Mutating a minibinder against an ASCH domain-containing protein

The target is an ASCH domain-containing protein from Thermococci: MEHVIALHQVYAELIFRGLKTVELRKSRAFGEGDIVFLYVARGNPYELRDTLRRLGLHEEQTLTQRGTIAGGFEVGEVIKADLETLWEMTKEASGLTLVHGENGRKWLGNYIREYGYAFTIERPFLFKEPMSREEMKERYGIHVEGIIHLSRKTRKPWVRALIEDLLARDVVYL

The starting binder, our first parent sequence, is: MSLEVRGRFPTDDPEAFVRIYRSRGFDGVSYDGDHVVYRLRYDSAAALMDAVARFRALTRRLQRAEAQ

In silico complex, binder last:
Amino acid sequence: MEHVIALHQVYAELIFRGLKTVELRKSRAFGEGDIVFLYVARGNPYELRDTLRRLGLHEEQTLTQRGTIAGGFEVGEVIKADLETLWEMTKEASGLTLVHGENGRKWLGNYIREYGYAFTIERPFLFKEPMSREEMKERYGIHVEGIIHLSRKTRKPWVRALIEDLLARDVVYL
Amino acid sequence: MSLEVRGRFPTDDPEAFVRIYRSRGFDGVSYDGDHVVYRLRYDSAAALMDAVARFRALTRRLQRAEAQ
């Protein structure tokens, strides 16, 4: 099963640098073995800049370009647990501590009420030629405003065609 | 409520892997084609984390032996 999701650029950068190895969701969005492609959303530019600076990087040293599907990852394990267990298991791996410091737990608690899901990130990769938001619109009629989750489960032929294009692109494994 | 870790991985002999996992007390392990499929369910975080650690250690050992 293949998916396209949007992530804020700071979290996408952490994935491709091996610093975020878990994705957190309210629901079971993915299964083990699924491929998740990442559309890089702008997000909060101060969060990106400040996080990169803490890593000894300048804000121009991004691996990704916003407004593109820059790469993806394979889902390893699916963890279902209560909030405290998820925090304990993922506080370092989720990127929440790197981005929010001590406020990471509060961010997770505002997102997940009682139970949630963690997905381990395996084999992250970058496309040699990322797919732009313009390509998505022109080739597949897919508008990225409010993109939440595209999945191959849909029978929409334009979503399937987008995913087939992504599966055929050259990648660099990280 | 129960806490859960699910996963899968390929192997040349999934039936043999499943037998070994079950002999070590992992009840939620089966196979699907050329994949081992597992579901580790426990009622406490301590039990889950311990089981996951033991499961991963065994998996690494079995995969190294297969690769030789």

Every structure and every effect on binding described here is computed, not measured.

Does R6->L make the binder–target association less stable? Yes, it is predicted to be far less stable. On the binder's first strand, R6 forms a salt bridge with target E32 and a backbone hydrogen bond with target V78, despite the like charge of target R28 nearby. The leucine candidate cannot be placed reliably, perhaps because the salt bridge is gone.

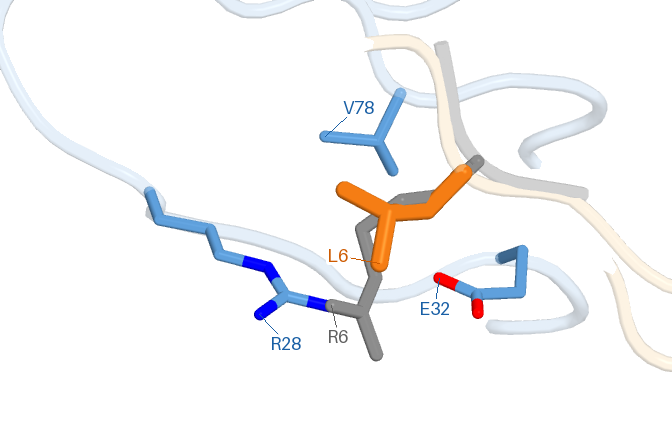
R6->L is overlaid on the parent's pose near target R28, E32 and V78, with the old side chain gray, the new one orange and target residues blue. Each close-up shows one of several predicted models, with close polar atoms joined by dashes; the text follows the consensus of the predictions, so the two can differ.

Is the interaction likely to be reinforced by R56->N? No, it is likely to be severely undermined. R56, on the binder's second helix, makes a salt bridge with target E77. Short, neutral asparagine cannot replace that pairing, which may explain why no dependable binding arrangement emerges.

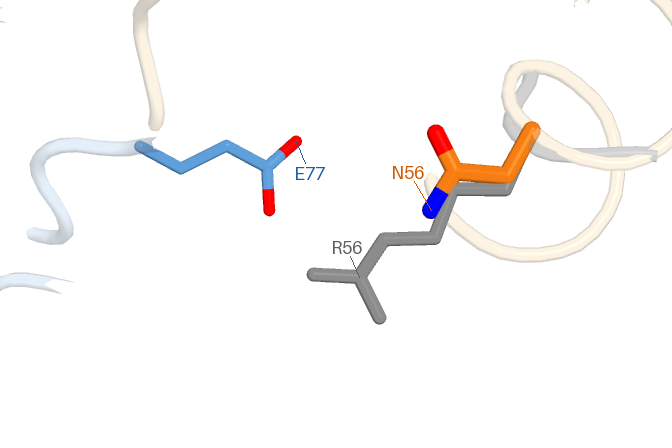
R56->N is overlaid on the parent's pose beside target E77.

Is E4->N + R6->K + M49->K an upgrade over the parent sequence? No, it is a large predicted downgrade. In the parent, E4 pairs its backbone with target K80, R6 engages target E32, and M49 on the second helix rests against target M89. The candidate's position is uncertain, and no single mutation can be blamed.

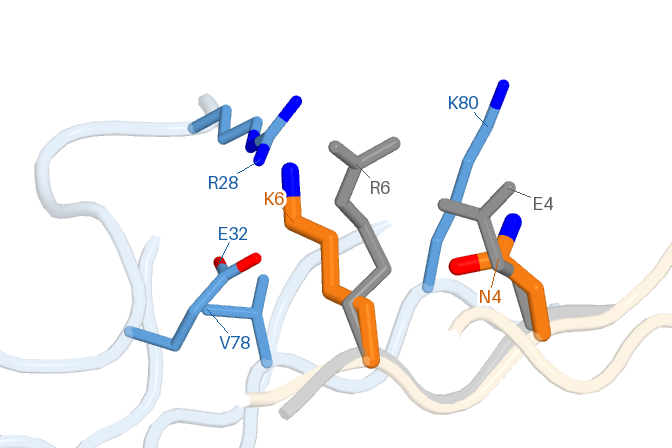
R6->K and E4->N are overlaid on the parent's pose near target R28, E32, V78 and K80.

If R6->L + L48->R + M49->F were the only difference from the parent sequence, would binding remain the same? No, it is expected to fall sharply. The binder gives up its salt bridge to target E32 while placing charge and a rigid ring near target M89, which L48 had grazed and M49 had leaned on. Any of these could account for the lack of a convincing fit.

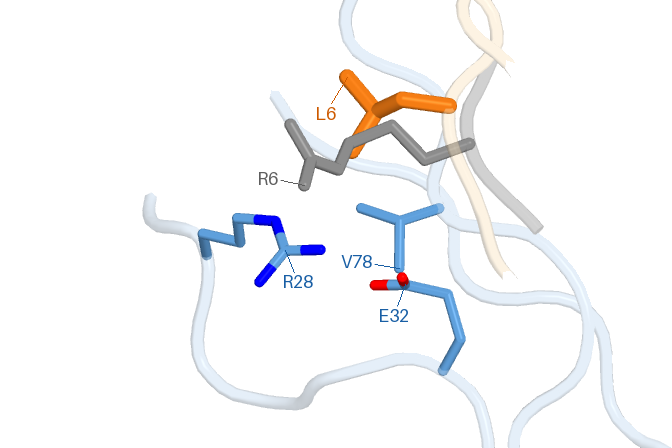
R6->L is shown with target R28, E32 and V78.

Does R8->N destabilize the association? Yes, predicted stability drops greatly. R8 on the binder's first strand lies against target E32, and with asparagine there the binder finds no clear placement. A long, positive side chain may suit this acidic spot even without a salt bridge.

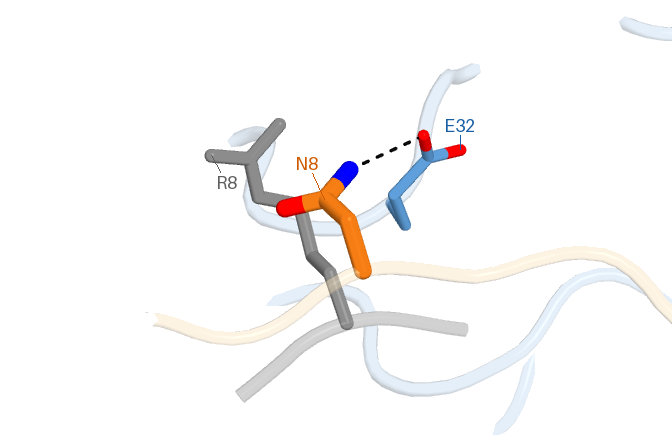
R8->N is shown with target E32.

Is M1->Y likely to reinforce the interaction? No, it is likely to weaken it greatly. M1, at the start of the binder's first strand, nestles against target D82 and Y115. A stiff ring may fit less readily than flexible methionine, though the new complex is too uncertain to confirm this.

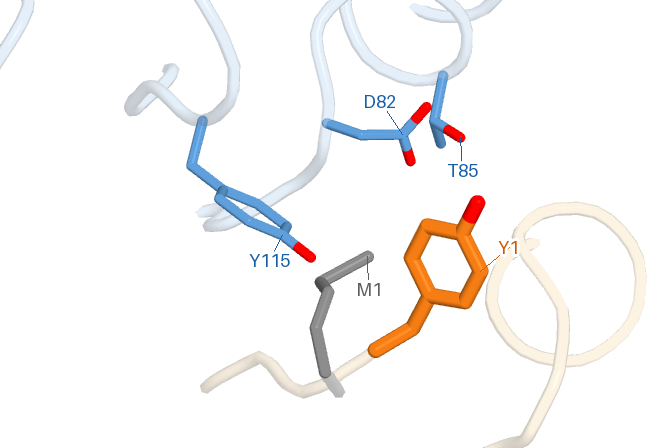
M1->Y is overlaid on the parent's pose near target D82, T85 and Y115.

Is G7->S + H35->R + E66->L an upgrade for binding? Yes, it is a large predicted upgrade, and this candidate becomes the parent sequence. Where G7 only skimmed the target, S7 hydrogen-bonds to target E77. On the binder's third strand, H35 had no lasting contact, whereas R35 forms a salt bridge with target E32. Binder position 66 stays out of the interface.

The binder also shifts: its L3 gains target I79 and M89, its M1 moves from target D82 and Y115 to T85, and its Y38 loses a hydrogen bond to target E77. The new partners for the target's acids plausibly help, but their effects cannot be separated.

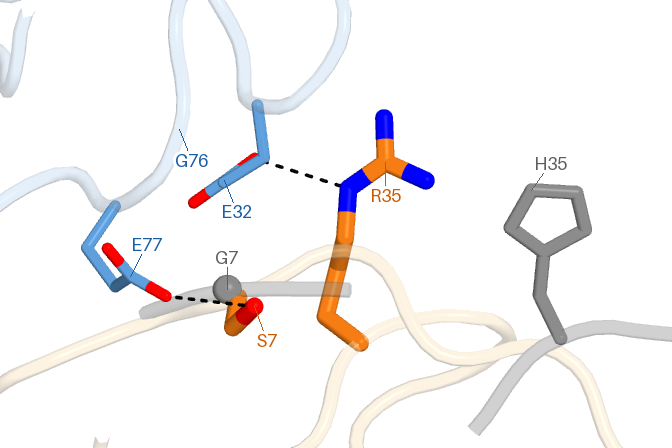
G7->S and H35->R are shown with target E32, G76 and E77.

With E4->D + R8->K + V52->A as the only difference, would binding stay the same? No, it would decrease steeply, by prediction. In the parent, E4 now forms a salt bridge with target R28, R8 touches target E32, and V52 on the second helix meets target M89. All three replacements are shorter, so lost reach may be why no trustworthy complex results.

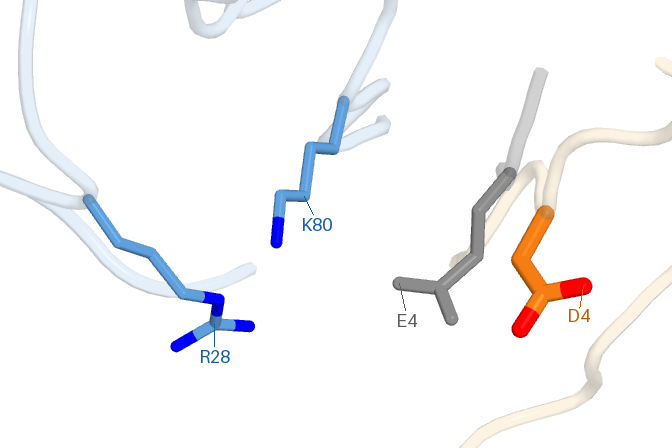
E4->D is shown with target R28 and K80.

Does L3->K + R35->H + M49->F make the association less stable? Yes, the modelled association is much less stable, with no well-defined arrangement. Lysine puts a charge where binder L3 sat among nonpolar target I79, A81 and M89. Histidine replaces an arginine paired with target E32, and phenylalanine adds bulk beside target M89. Each could contribute.

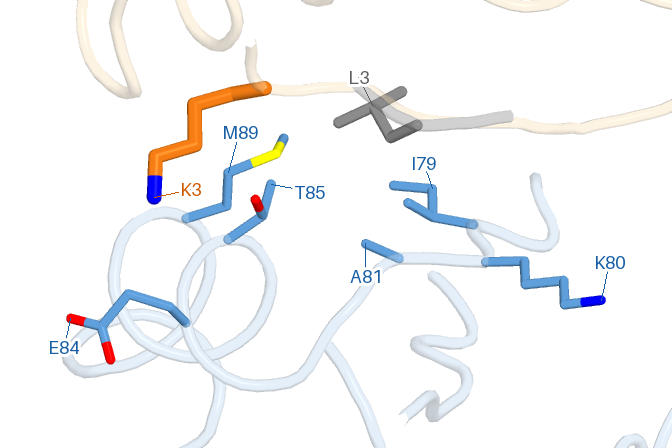
L3->K is overlaid on the parent's pose near target I79, A81, T85 and M89.

Is the interaction likely to be reinforced by R6->L + S7->N + R60->E? No, it is likely to be heavily undermined. L6 keeps the backbone bond to target V78 but loses the salt bridge to target E32, while N7 still hydrogen-bonds to target E77. On the second helix, R60 had salt bridges with target E77 and E122, and E60 makes no persistent contact. Binder V5 also leaves target E77 and I79. The lost charge pairs are a plausible cause.

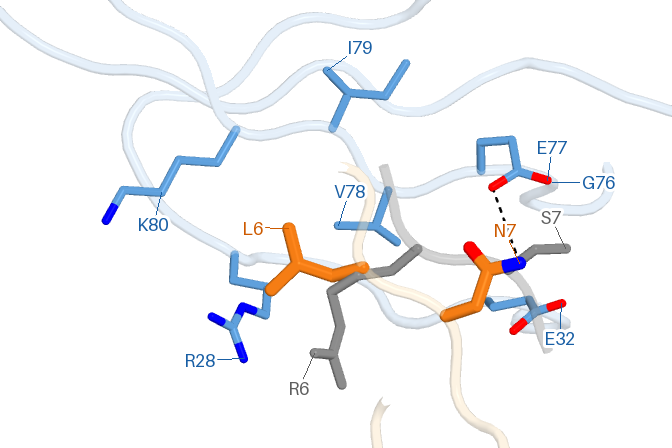
R6->L and S7->N are shown with target residues including E32, E77 and V78.

Is L48->I an upgrade over the parent sequence? No, it is a predicted sideways move and is not kept. On the second helix, L48 brushes target T85 and M89, and I48 brushes only T85. Elsewhere, binder Y42 gains a hydrogen bond to target T85 while binder S7 loses its bond to target E77, so gains and losses may cancel.

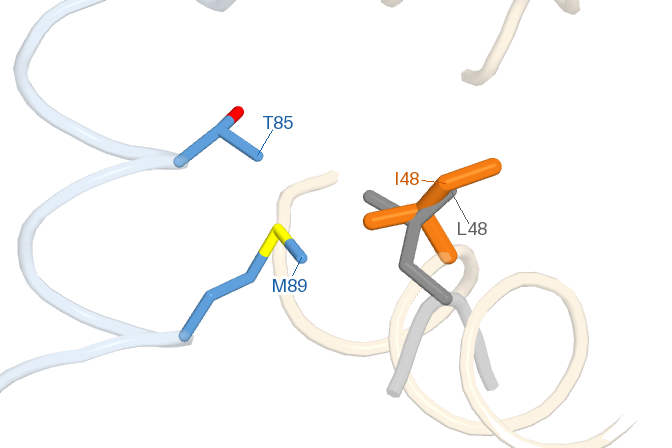
L48->I is shown with target T85 and M89.

If only R35->K + V52->S + R60->M changed, would binding remain the same? No, computed binding would decrease markedly. K35 still touches target E32 but forms no salt bridge, small polar S52 hardly reaches target M89, and M60 abandons the salt bridges to target E77 and E122. Keeping a positive charge does not guarantee keeping its pairing, although the drop may stem from any of these losses.

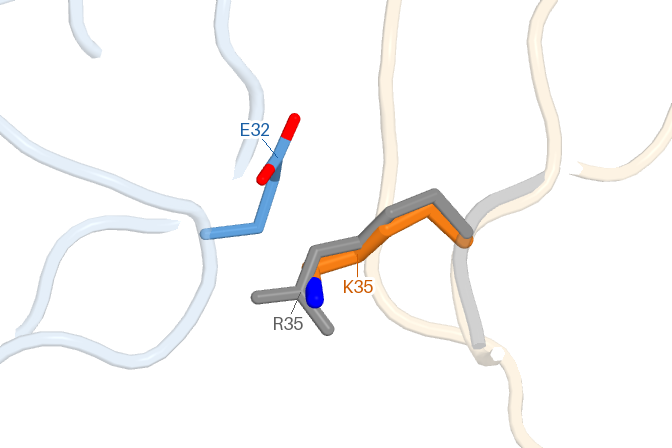
R35->K is shown with target E32.

Does M49->A make the association less stable? No, it is predicted to become more stable, and this candidate is the new parent sequence. A49 only grazes target M89, which M49 pressed against, and binder R35 gains a hydrogen bond to the backbone of target E32. A smaller side chain may let the helix settle more comfortably.

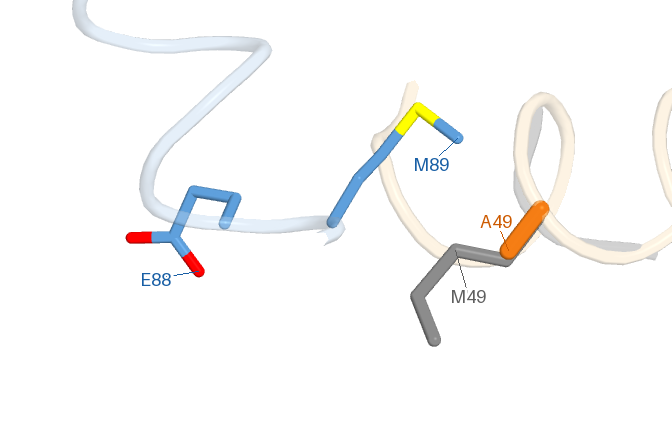
M49->A is shown with target E88 and M89.

Is L40->D + Y42->S + D50->E likely to reinforce the interaction? Yes, reinforcement is predicted, and all three mutations enter the parent sequence. Binder positions 40 and 42 on the third strand and 50 on the second helix have no sustained target contact before or after. Elsewhere, binder M1 and S2 engage target D82 and binder A45 meets target E84, while M1 leaves target T85 and L3 leaves target I79 and A81. The effect may be indirect, and the contacts do not clearly explain it.

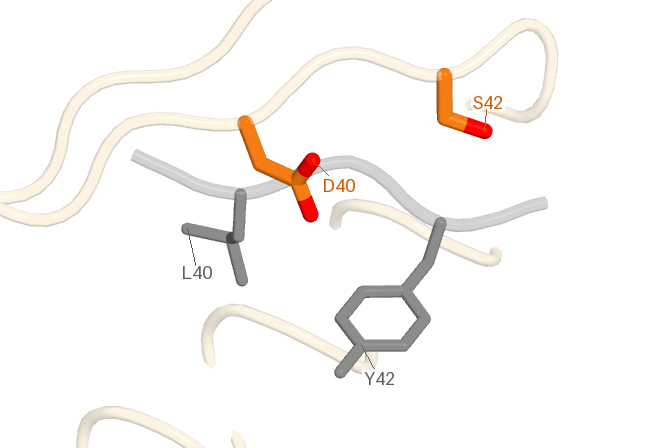
L40->D and Y42->S are shown with no target residue near enough to draw.

Is M1->N + V5->Y + S7->K an upgrade for binding? No, it is a sideways move in the prediction, so the parent sequence stays. N1 adds hydrogen bonds to target D82 and E84. Y5 keeps valine's contacts with target E77 and I79 and adds a hydrogen bond to E77, and K7 lies against that same glutamate, which S7 now only skims. The cost of stripping water from these polar groups may offset the new bonds.

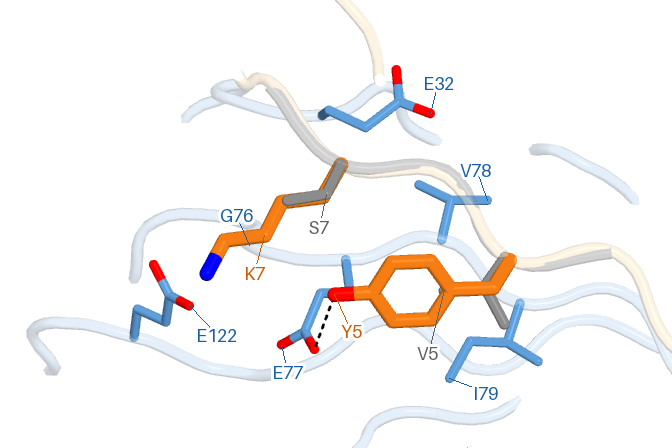
V5->Y and S7->K are shown with target residues including E32, E77 and I79.

The best design carries G7->S + H35->R + L40->D + Y42->S + M49->A + D50->E + E66->L, has a confidently modelled interface and is predicted to bind far better than the start: MSLEVRSRFPTDDPEAFVRIYRSRGFDGVSYDGDRVVYRDRSDSAAALAEAVARFRALTRRLQRALAQ

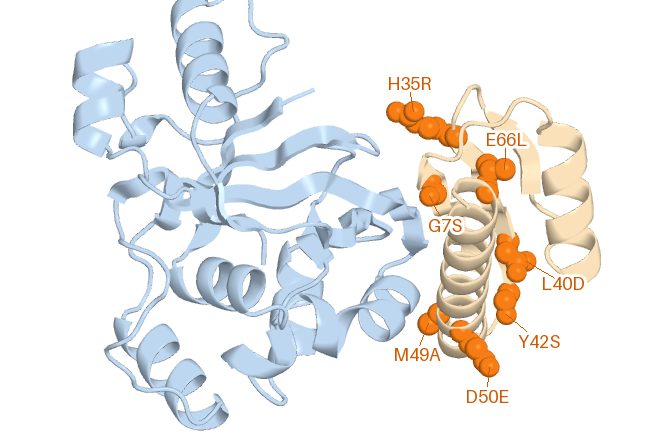
The final complex shows the target in pale blue and the binder in pale orange, with side chains that differ from the start as orange spheres.

The predictions favor a binder whose first strand pairs through the backbones of E4 and R6 with target K80 and V78, with arginines facing the target's acids. Binder R6, R8 and R35 gather around target E32, and binder R56 pairs with target E77. R60 also appears worth keeping, though it is only changed alongside other residues. Near target T85 and M89, the predictions favor nonpolar side chains on the binder's helix: leucine or isoleucine at 48, a small alanine at 49 and, less certainly, valine at 52. They argue against replacing those arginines with shorter or neutral residues, against tyrosine at binder position 1, and against assuming that extra hydrogen bonds will improve predicted binding.